Designing a nanobody against the ATP synthase epsilon chain

How does a binder cover a patch of greasy beta strands while satisfying the charges around it? That is the problem posed by this site on the ATP synthase epsilon chain from Candidatus Pelagibacteraceae. Exposed valines and a leucine lie beside aspartates, lysines and backbone groups, which are costly to take out of water unless they find new partners.

The target sequence is: MQVDIVTPEKVLFSEKDISMVTIPGIEGQMGILDNHLPVVTFLKPGVINIEKSENKYFFTTGGVVDFKNNSLSILCQEVFDVKDFSDKQINNLKERANKKLEDTNSTDHDIFISNALIDELNLLKTK

The starting nanobody is: QVQLQESGGGLVQAGGSLRLSCAASGNTFSIYYMGWYRQAPGKEREFVAAIFRSGNALYADSVKGRFTISRDNAKNTVYLQMNSLKPEDTAVYYCASLLGAYWGQGTQVTVSS

Here is the predicted structure of the unmutated complex.
């Protein structure tokens, strides 16, 4: 299948002949294989795993997934190659999430996403 | 940069219909995801509908079955067909591209009882 990871600024990843992608879907972890049925779902913060000869890992802060006609588009506001994901970037994201949790105008969704982001970032730090 | 221009808003009686249009120009990333949001006075802006490059669509529960989003890739234009309109659909409707990175100026929709 074709796989694109897209931000508002650029296409971060674009490759064909991908057999499987694992995504952190809002309702749970989900694997997308070749010829999977059409799907649209939301992402929670977490790791995207693109399976090739050597797996590639991207950390997303959330987004949307669109799959149809063997083409997978992963649309993220923010996404990072895990190999290049620095402690400074991780700490900056945690600070922003903590500020969102303290904001009295935050919605239930904002609180859910911010907590999920902190939890997933903490898991990365144990590596 | 991306420019979004809404049109088709107006005043309509409850039960009536309107069709909104959003013409996009600028970079190619707008084609991945385009959608409609709305904001009633004193309320937060809320999601209405979105359409992807693939043709897949999403709808808010409050508009499912009444609203239809579509796109014309040749014109780089997205449409929102709004049927069975209710007074609670009264809002400013905004077109947006890729995860809210770019917004239009908005078009007023007013549904009278």
């Amino acid at each position: 299948m074709q796989v694109d990871i897209v931000t508002p600024e650029k296409v971060l990843f674009s490759e064909k002949d991908i057999s499987m992608v694992t995504i952190p879907g809002i309702e749970g972890q989900m694997g997308i294989l070749d010829n999977h049925l059409p799907v649209v779902t939301f992402l929670k913060p977490g790791v995207i795993n693109i399976e090739k000869s050597e797996n590639k890992y991207f950390f997303t802060t959330g987004g949307v997934v669109d799959f149809k006609n063997n083409s997978l588009s992963i649309l993220c506001q923010e996404v990072f190659d895990v190999k290049d994901f620095s402690d400074k970037q991780i700490n900056n994201l945690k600070e922003r999430a903590n500020k969102k949790l303290e904001d009295t105008n935050s919605t239930d969704h904002d609180i859910f996403i911010s907590n999920a982001l902190i939890d997933e970032l903490n898991l990365l730090k144990t590596k | 940069q991306v420019q979004l221009q809404e049109s088709g808003g107006g005043l309509v009686q409850a039960g009536g219909s309107l069709r909104l249009s959003c013409a996009a120009s600028g970079n190619t990333f707008s084609i991945y995801y385009m959608g409609w949001y709305r904001q009633a006075p004193g309320k937060e802006r809320e999601f209405v509908a979105a359409i992807f490059r693939s043709g897949n669509a999403l709808y808010a529960d409050s508009v499912k079955g009444r609203f239809t989003i579509s796109r014309d890739n040749a014109k780089n234009t997205v449409y929102l067909q709004m049927n069975s309109l209710k007074p609670e659909d009264t809002a400013v409707y905004y077109c947006a591209s890729l995860l809210g990175a770019y917004w239009g100026q908005g078009t007023q929709v007013t549904v009278s009882s």

Residues are numbered sequentially along each chain, not by an antibody scheme. Every structure here, and every verdict on whether a swap strengthens, weakens or maintains binding, comes from computation rather than measurement. Each candidate is made from, and compared with, the working design, meaning the best one so far.

What happens when Y32K and F52W are made together? Y32 in CDR1 rests on target V6 and L75, and F52 in CDR2 covers target V40, V64, D66 and L75. The candidate is predicted to bind far worse and is dropped. It has no reliable modelled pose. A charge on the nonpolar patch or an oversized ring could be responsible, but the two cannot be separated.

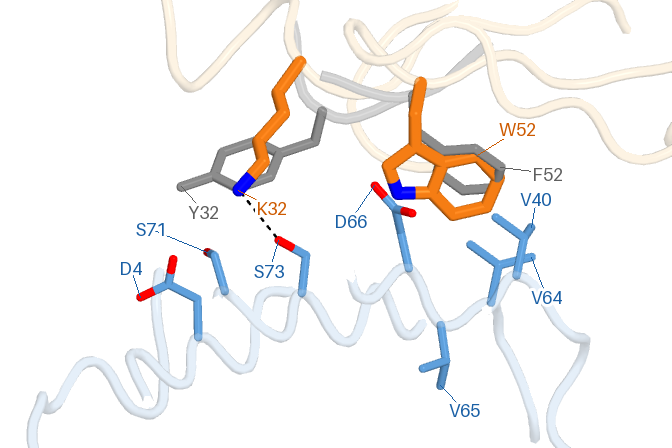
Y32K and F52W are shown near target D4, V40, V64 and D66, with old side chains gray, new ones orange and target residues blue. Each close-up shows one of several predicted models, with close polar atoms joined by dashes; some don't hold up in repeat predictions, and the text doesn't count them.

What does L98F do in CDR3, where the leucine touches target P8 and L75? It comes out ahead in the prediction and enters the working design. F98 keeps both contacts and extends to target V6 and T7. Binder Y102 also reaches target P8, while binder L99 stops packing against target Q77. The broader ring probably covers this surface more completely.

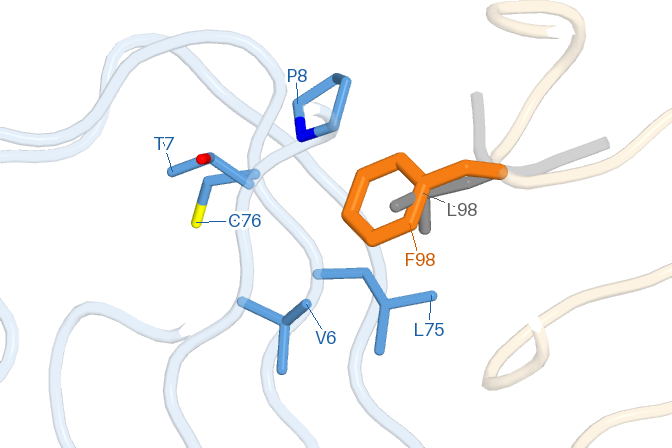
L98F is shown with target V6, T7, P8 and L75.

How does R53K fare alongside F98H? R53 in CDR2, paired with target D4 at the start, now has no steady contact, while F98 lies against target V6, T7, P8 and L75. The pair is predicted to be beneficial, and both swaps are kept. K53 forms a salt bridge with target D4. H98 retains the ring's contacts and adds a hydrogen bond to the backbone of target C76, and binder S54 gains a backbone hydrogen bond to target D66. Better polar pairing is a likely reason, though neither swap can be credited alone.

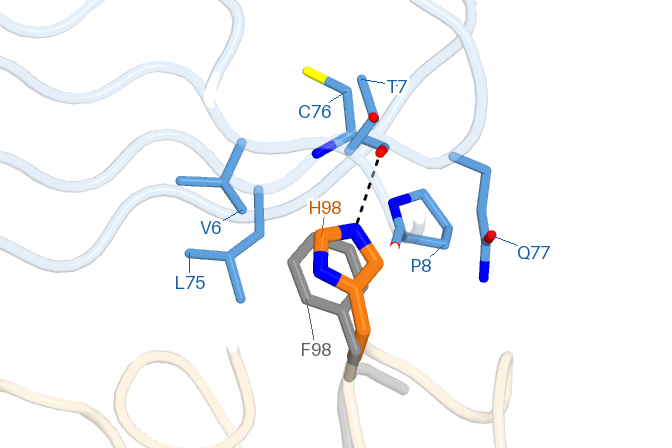
F98H is shown with target V6, T7, P8, L75 and C76.

What about N56Y in CDR2? The asparagine touches target V40 and hydrogen bonds to target D66 and the backbone of target F67. The candidate is predicted to bind worse, so N56 stays. Tyrosine keeps only the V40 contact, and binder L58 loses its own contact there. Binder K53 gains a backbone hydrogen bond to target D66, apparently too little to replace the asparagine's bonds.

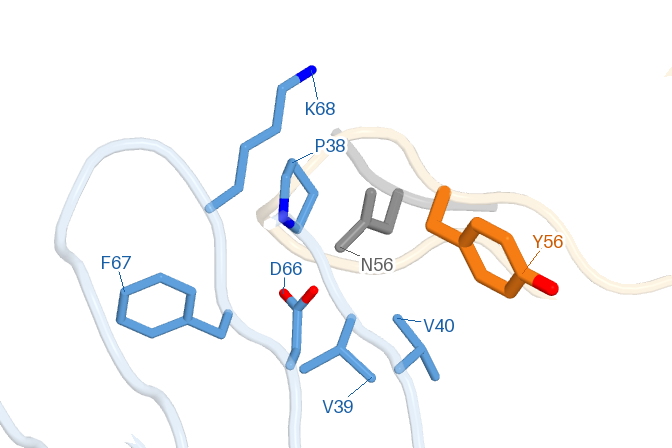
N56Y is shown with target V40, D66 and F67.

What follows from S54L, at a CDR2 serine that hydrogen bonds to target D66 and leans on target K68? It comes out far behind in the prediction and is discarded. No dependable pose emerges. Leucine has no hydroxyl and is much bulkier, which probably suits this charged spot poorly.

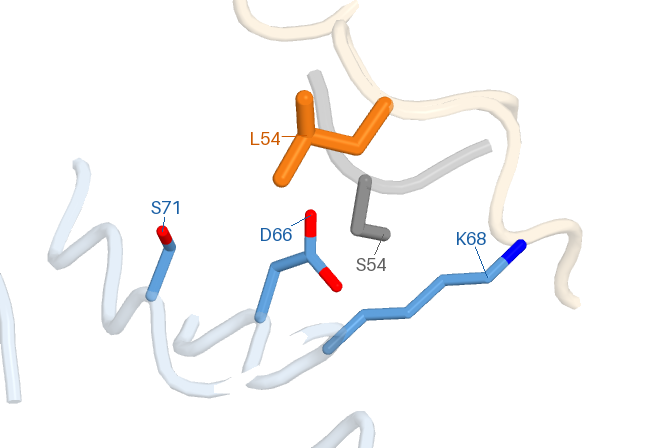
S54L is shown with target D66, K68 and S71.

How do F29A and F52S work together? F29 in CDR1 lies along target E9, K10 and V11, and F52 now covers target V40, V64 and D66. The pair is predicted to be strongly deleterious and is not kept. The nanobody cannot be placed with confidence. Removing both rings plausibly sacrifices too much packing, though each swap's share is unknown.

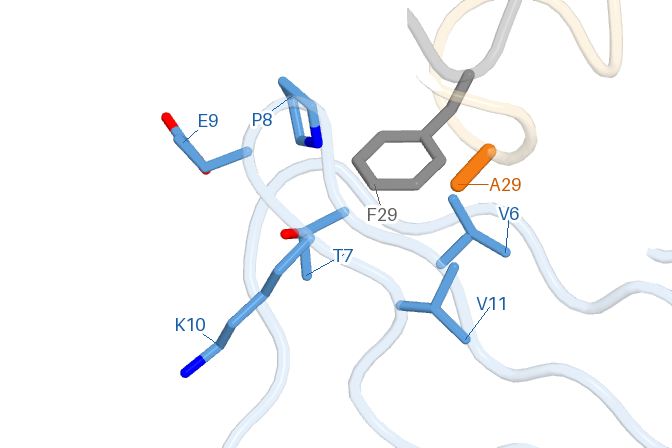
F29A is shown with target E9, K10 and V11, with the variant laid onto the earlier design's pose.

What if F52Y adds a hydroxyl to the ring over target V40, V64 and D66? The candidate is predicted to bind worse, and F52 remains. Tyrosine touches the same residues, so the contacts do not explain the difference. Its hydroxyl gains no hydrogen bond to the target and may be costly to bury.

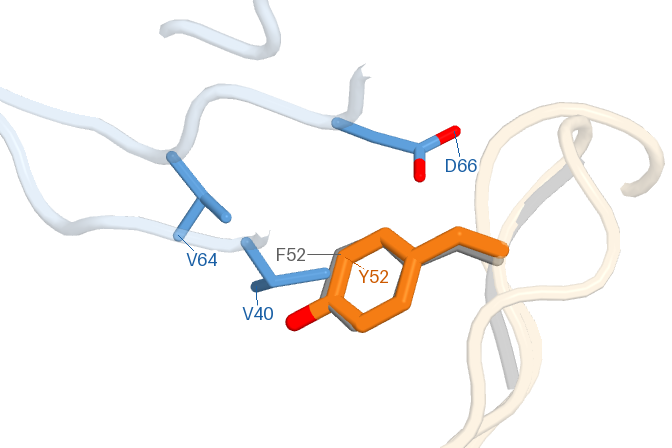
F52Y is shown with target V40, V64 and D66.

What is the effect of N56R, which replaces the asparagine touching target V40 and bonded to target D66 and F67? It comes out far behind in the prediction and is set aside. With no trustworthy pose, the arginine's contacts are unknown. Together with the tyrosine result, this suggests that the short amide's geometry matters more than a positive charge near the aspartate.

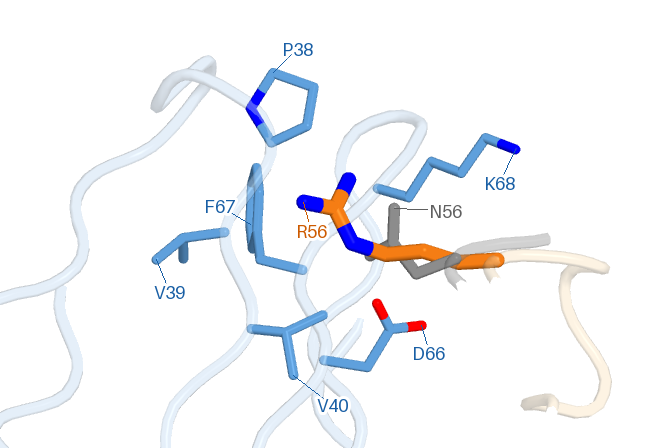
N56R is shown with target V40, D66, F67 and K68.

How does F52M compare, with a flexible chain replacing the ring on target V40, V64 and D66? It is predicted to be deleterious and is dropped. Methionine reaches the same residues, and binder L99 gains a contact with target G63. The contacts give no clear cause, but a flat, rigid ring may fit the valines more closely.

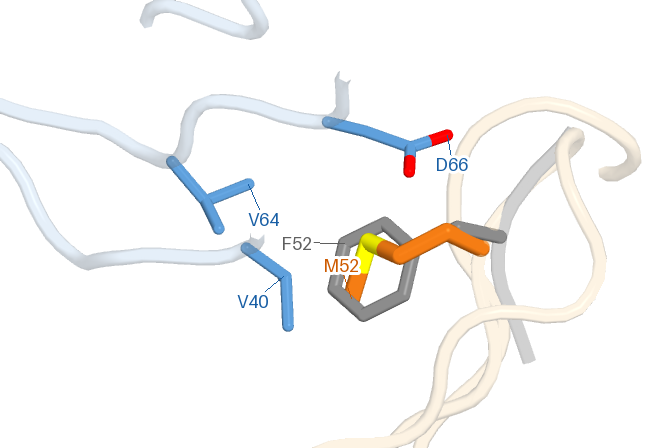
F52M is shown with target V40, V64 and D66.

What does F29L do where the ring lies along target E9, K10 and V11? The candidate is predicted to bind better and becomes the working design. L29 still touches E9 and K10 but no longer V11. No new contact explains the gain, although a smaller nonpolar side chain may sit more easily against this turn.

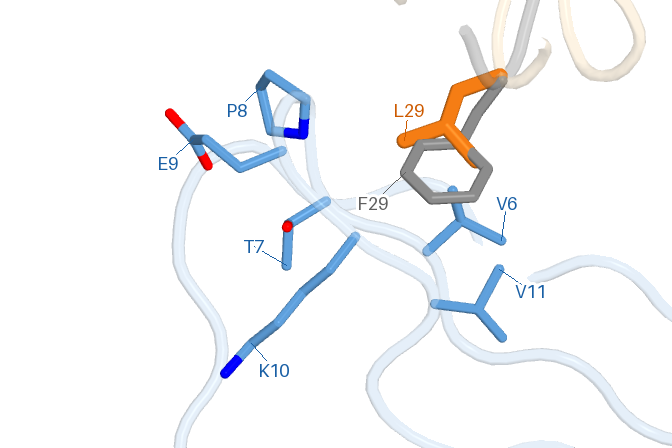
F29L is shown with target E9, K10 and V11.

What about Y102F in CDR3, where the tyrosine rests on target P8 and hydrogen bonds to its backbone? The swap is predicted to be neutral, and the working design keeps Y102. Phenylalanine preserves the packing without the hydrogen bond, which suggests that this bond adds little, perhaps because water serves as well.

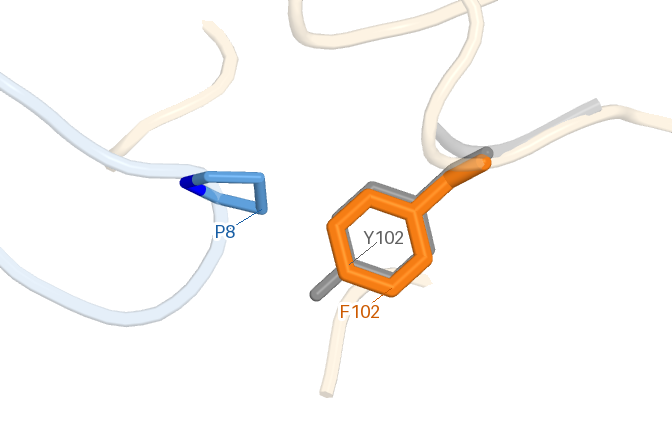
Y102F is shown with target P8.

How do I31T and L99F fare as a pair? I31 in CDR1 makes no lasting contact, while L99 in CDR3 sits against target V64 and L75. The candidate comes out behind in the prediction, and neither swap is kept. T31 likewise has no steady partner, and F99 touches the same residues as the leucine. The contacts leave the cause open, since either swap could disturb its loop.

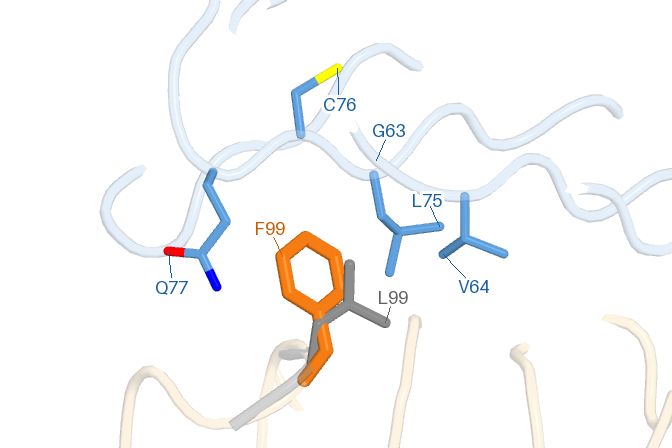
L99F is shown with target V64 and L75.

What happens with L58F, at a CDR2 leucine that touches target V40? It is predicted to bind worse, so L58 stays. The ring still meets V40, but binder N56 loses its hydrogen bond to the backbone of target F67. The extra bulk probably nudges that neighbour out of position.

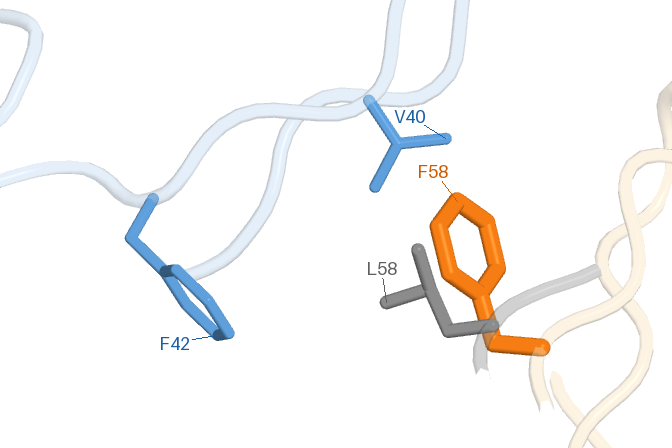
L58F is shown with target V40 and F42.

What comes of combining Y32R with F52V? In the working design, Y32 hydrogen bonds to target D4 and spreads over target D4, V6, V11, S73 and L75, while F52 covers target V40, V64 and D66. The pair is predicted to be strongly deleterious and is discarded. R32 keeps V6 and L75 and hydrogen bonds to S73, but loses D4 and V11, and V52 no longer reaches V64. Among other shifts, binder L29 leaves target E9 and K10, and binder framework residues E44 and F47 meet target T107 and F42. This suggests that the nanobody settles differently without these rings, though neither swap is isolated.

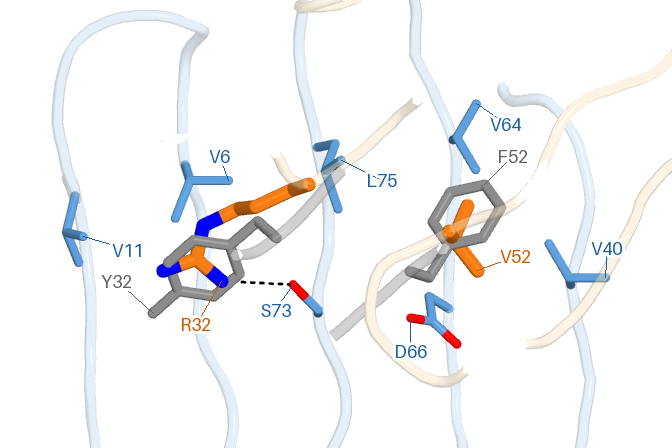
Y32R and F52V are shown with target V6, V40, V64, S73 and L75.

How does L29H fare together with N56Y? L29 touches target E9 and K10, and N56 touches target V40 while bonding to target D66 and F67. The candidate comes out far behind in the prediction and is dropped. H29 keeps the leucine's contacts, adds target V6 and hydrogen bonds to the backbone of target T7 and P8. Y56 again keeps only V40, with the same changes at binder K53 and L58 as before. N56Y is already unfavorable alone, and the histidine's new bonds evidently do not rescue it.

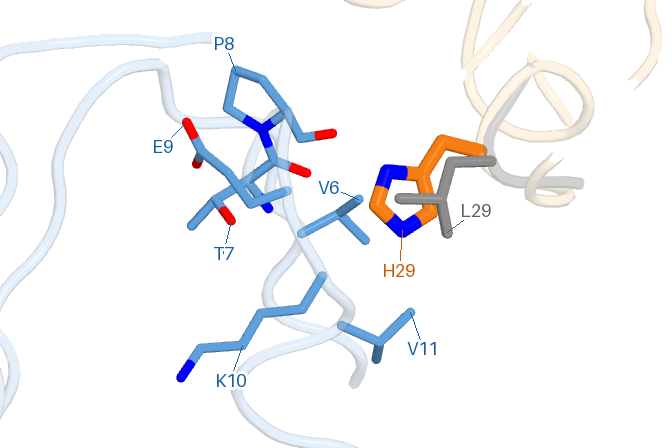
L29H is shown with target V6, T7, P8, E9 and K10.

What results from F52S with K53E? F52 covers target V40, V64 and D66, and K53 forms the salt bridge with target D4. The candidate is predicted to bind far worse and is not kept. Its placement is uncertain. Serine removes nonpolar surface and glutamate would put like charges together, so both may contribute.

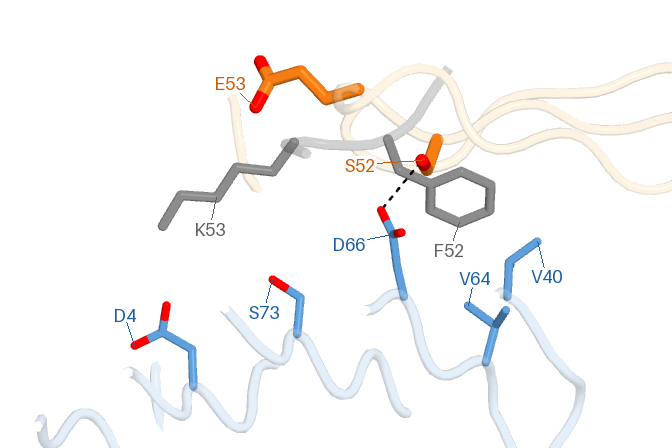
F52S and K53E are shown with target D4, V40, V64 and D66.

Which design is best overall? It is the one carrying F29L, R53K and L98H, the last reached by way of phenylalanine. It is predicted to bind far better than the starting nanobody, and its interface is modelled with confidence.

Its sequence is: QVQLQESGGGLVQAGGSLRLSCAASGNTLSIYYMGWYRQAPGKEREFVAAIFKSGNALYADSVKGRFTISRDNAKNTVYLQMNSLKPEDTAVYYCASHLGAYWGQGTQVTVSS

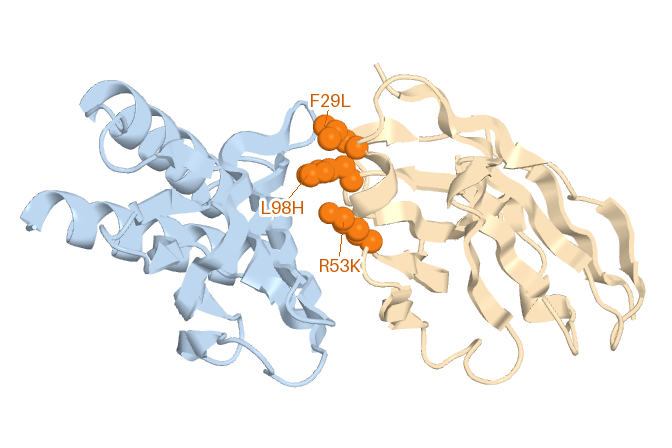
The whole final complex is shown with the target pale blue, the binder pale orange and the side chains that differ from the start as orange spheres.

What does this target want from a binder? Over the nonpolar strands, the predictions favor aromatic rings, with binder Y32 on target V6 and L75 and binder F52 on target V40 and V64. Phenylalanine is preferred to tyrosine or methionine at 52, while the case for Y32 rests on its contacts and on paired swaps. Binder position 98 favors a ring beside target P8, and histidine there also bonds to the target backbone. Leucine suits binder positions 29, 58 and probably 99, and either tyrosine or phenylalanine serves at 102.

At the charged rim, the predictions favor binder K53 facing target D4, and the small polar binder residues S54 and N56 around target D66. They argue against bulky replacements at binder 54, 56 and 58 and, from paired swaps only, against a positive charge at 32, a small side chain at 52 or an acid at 53.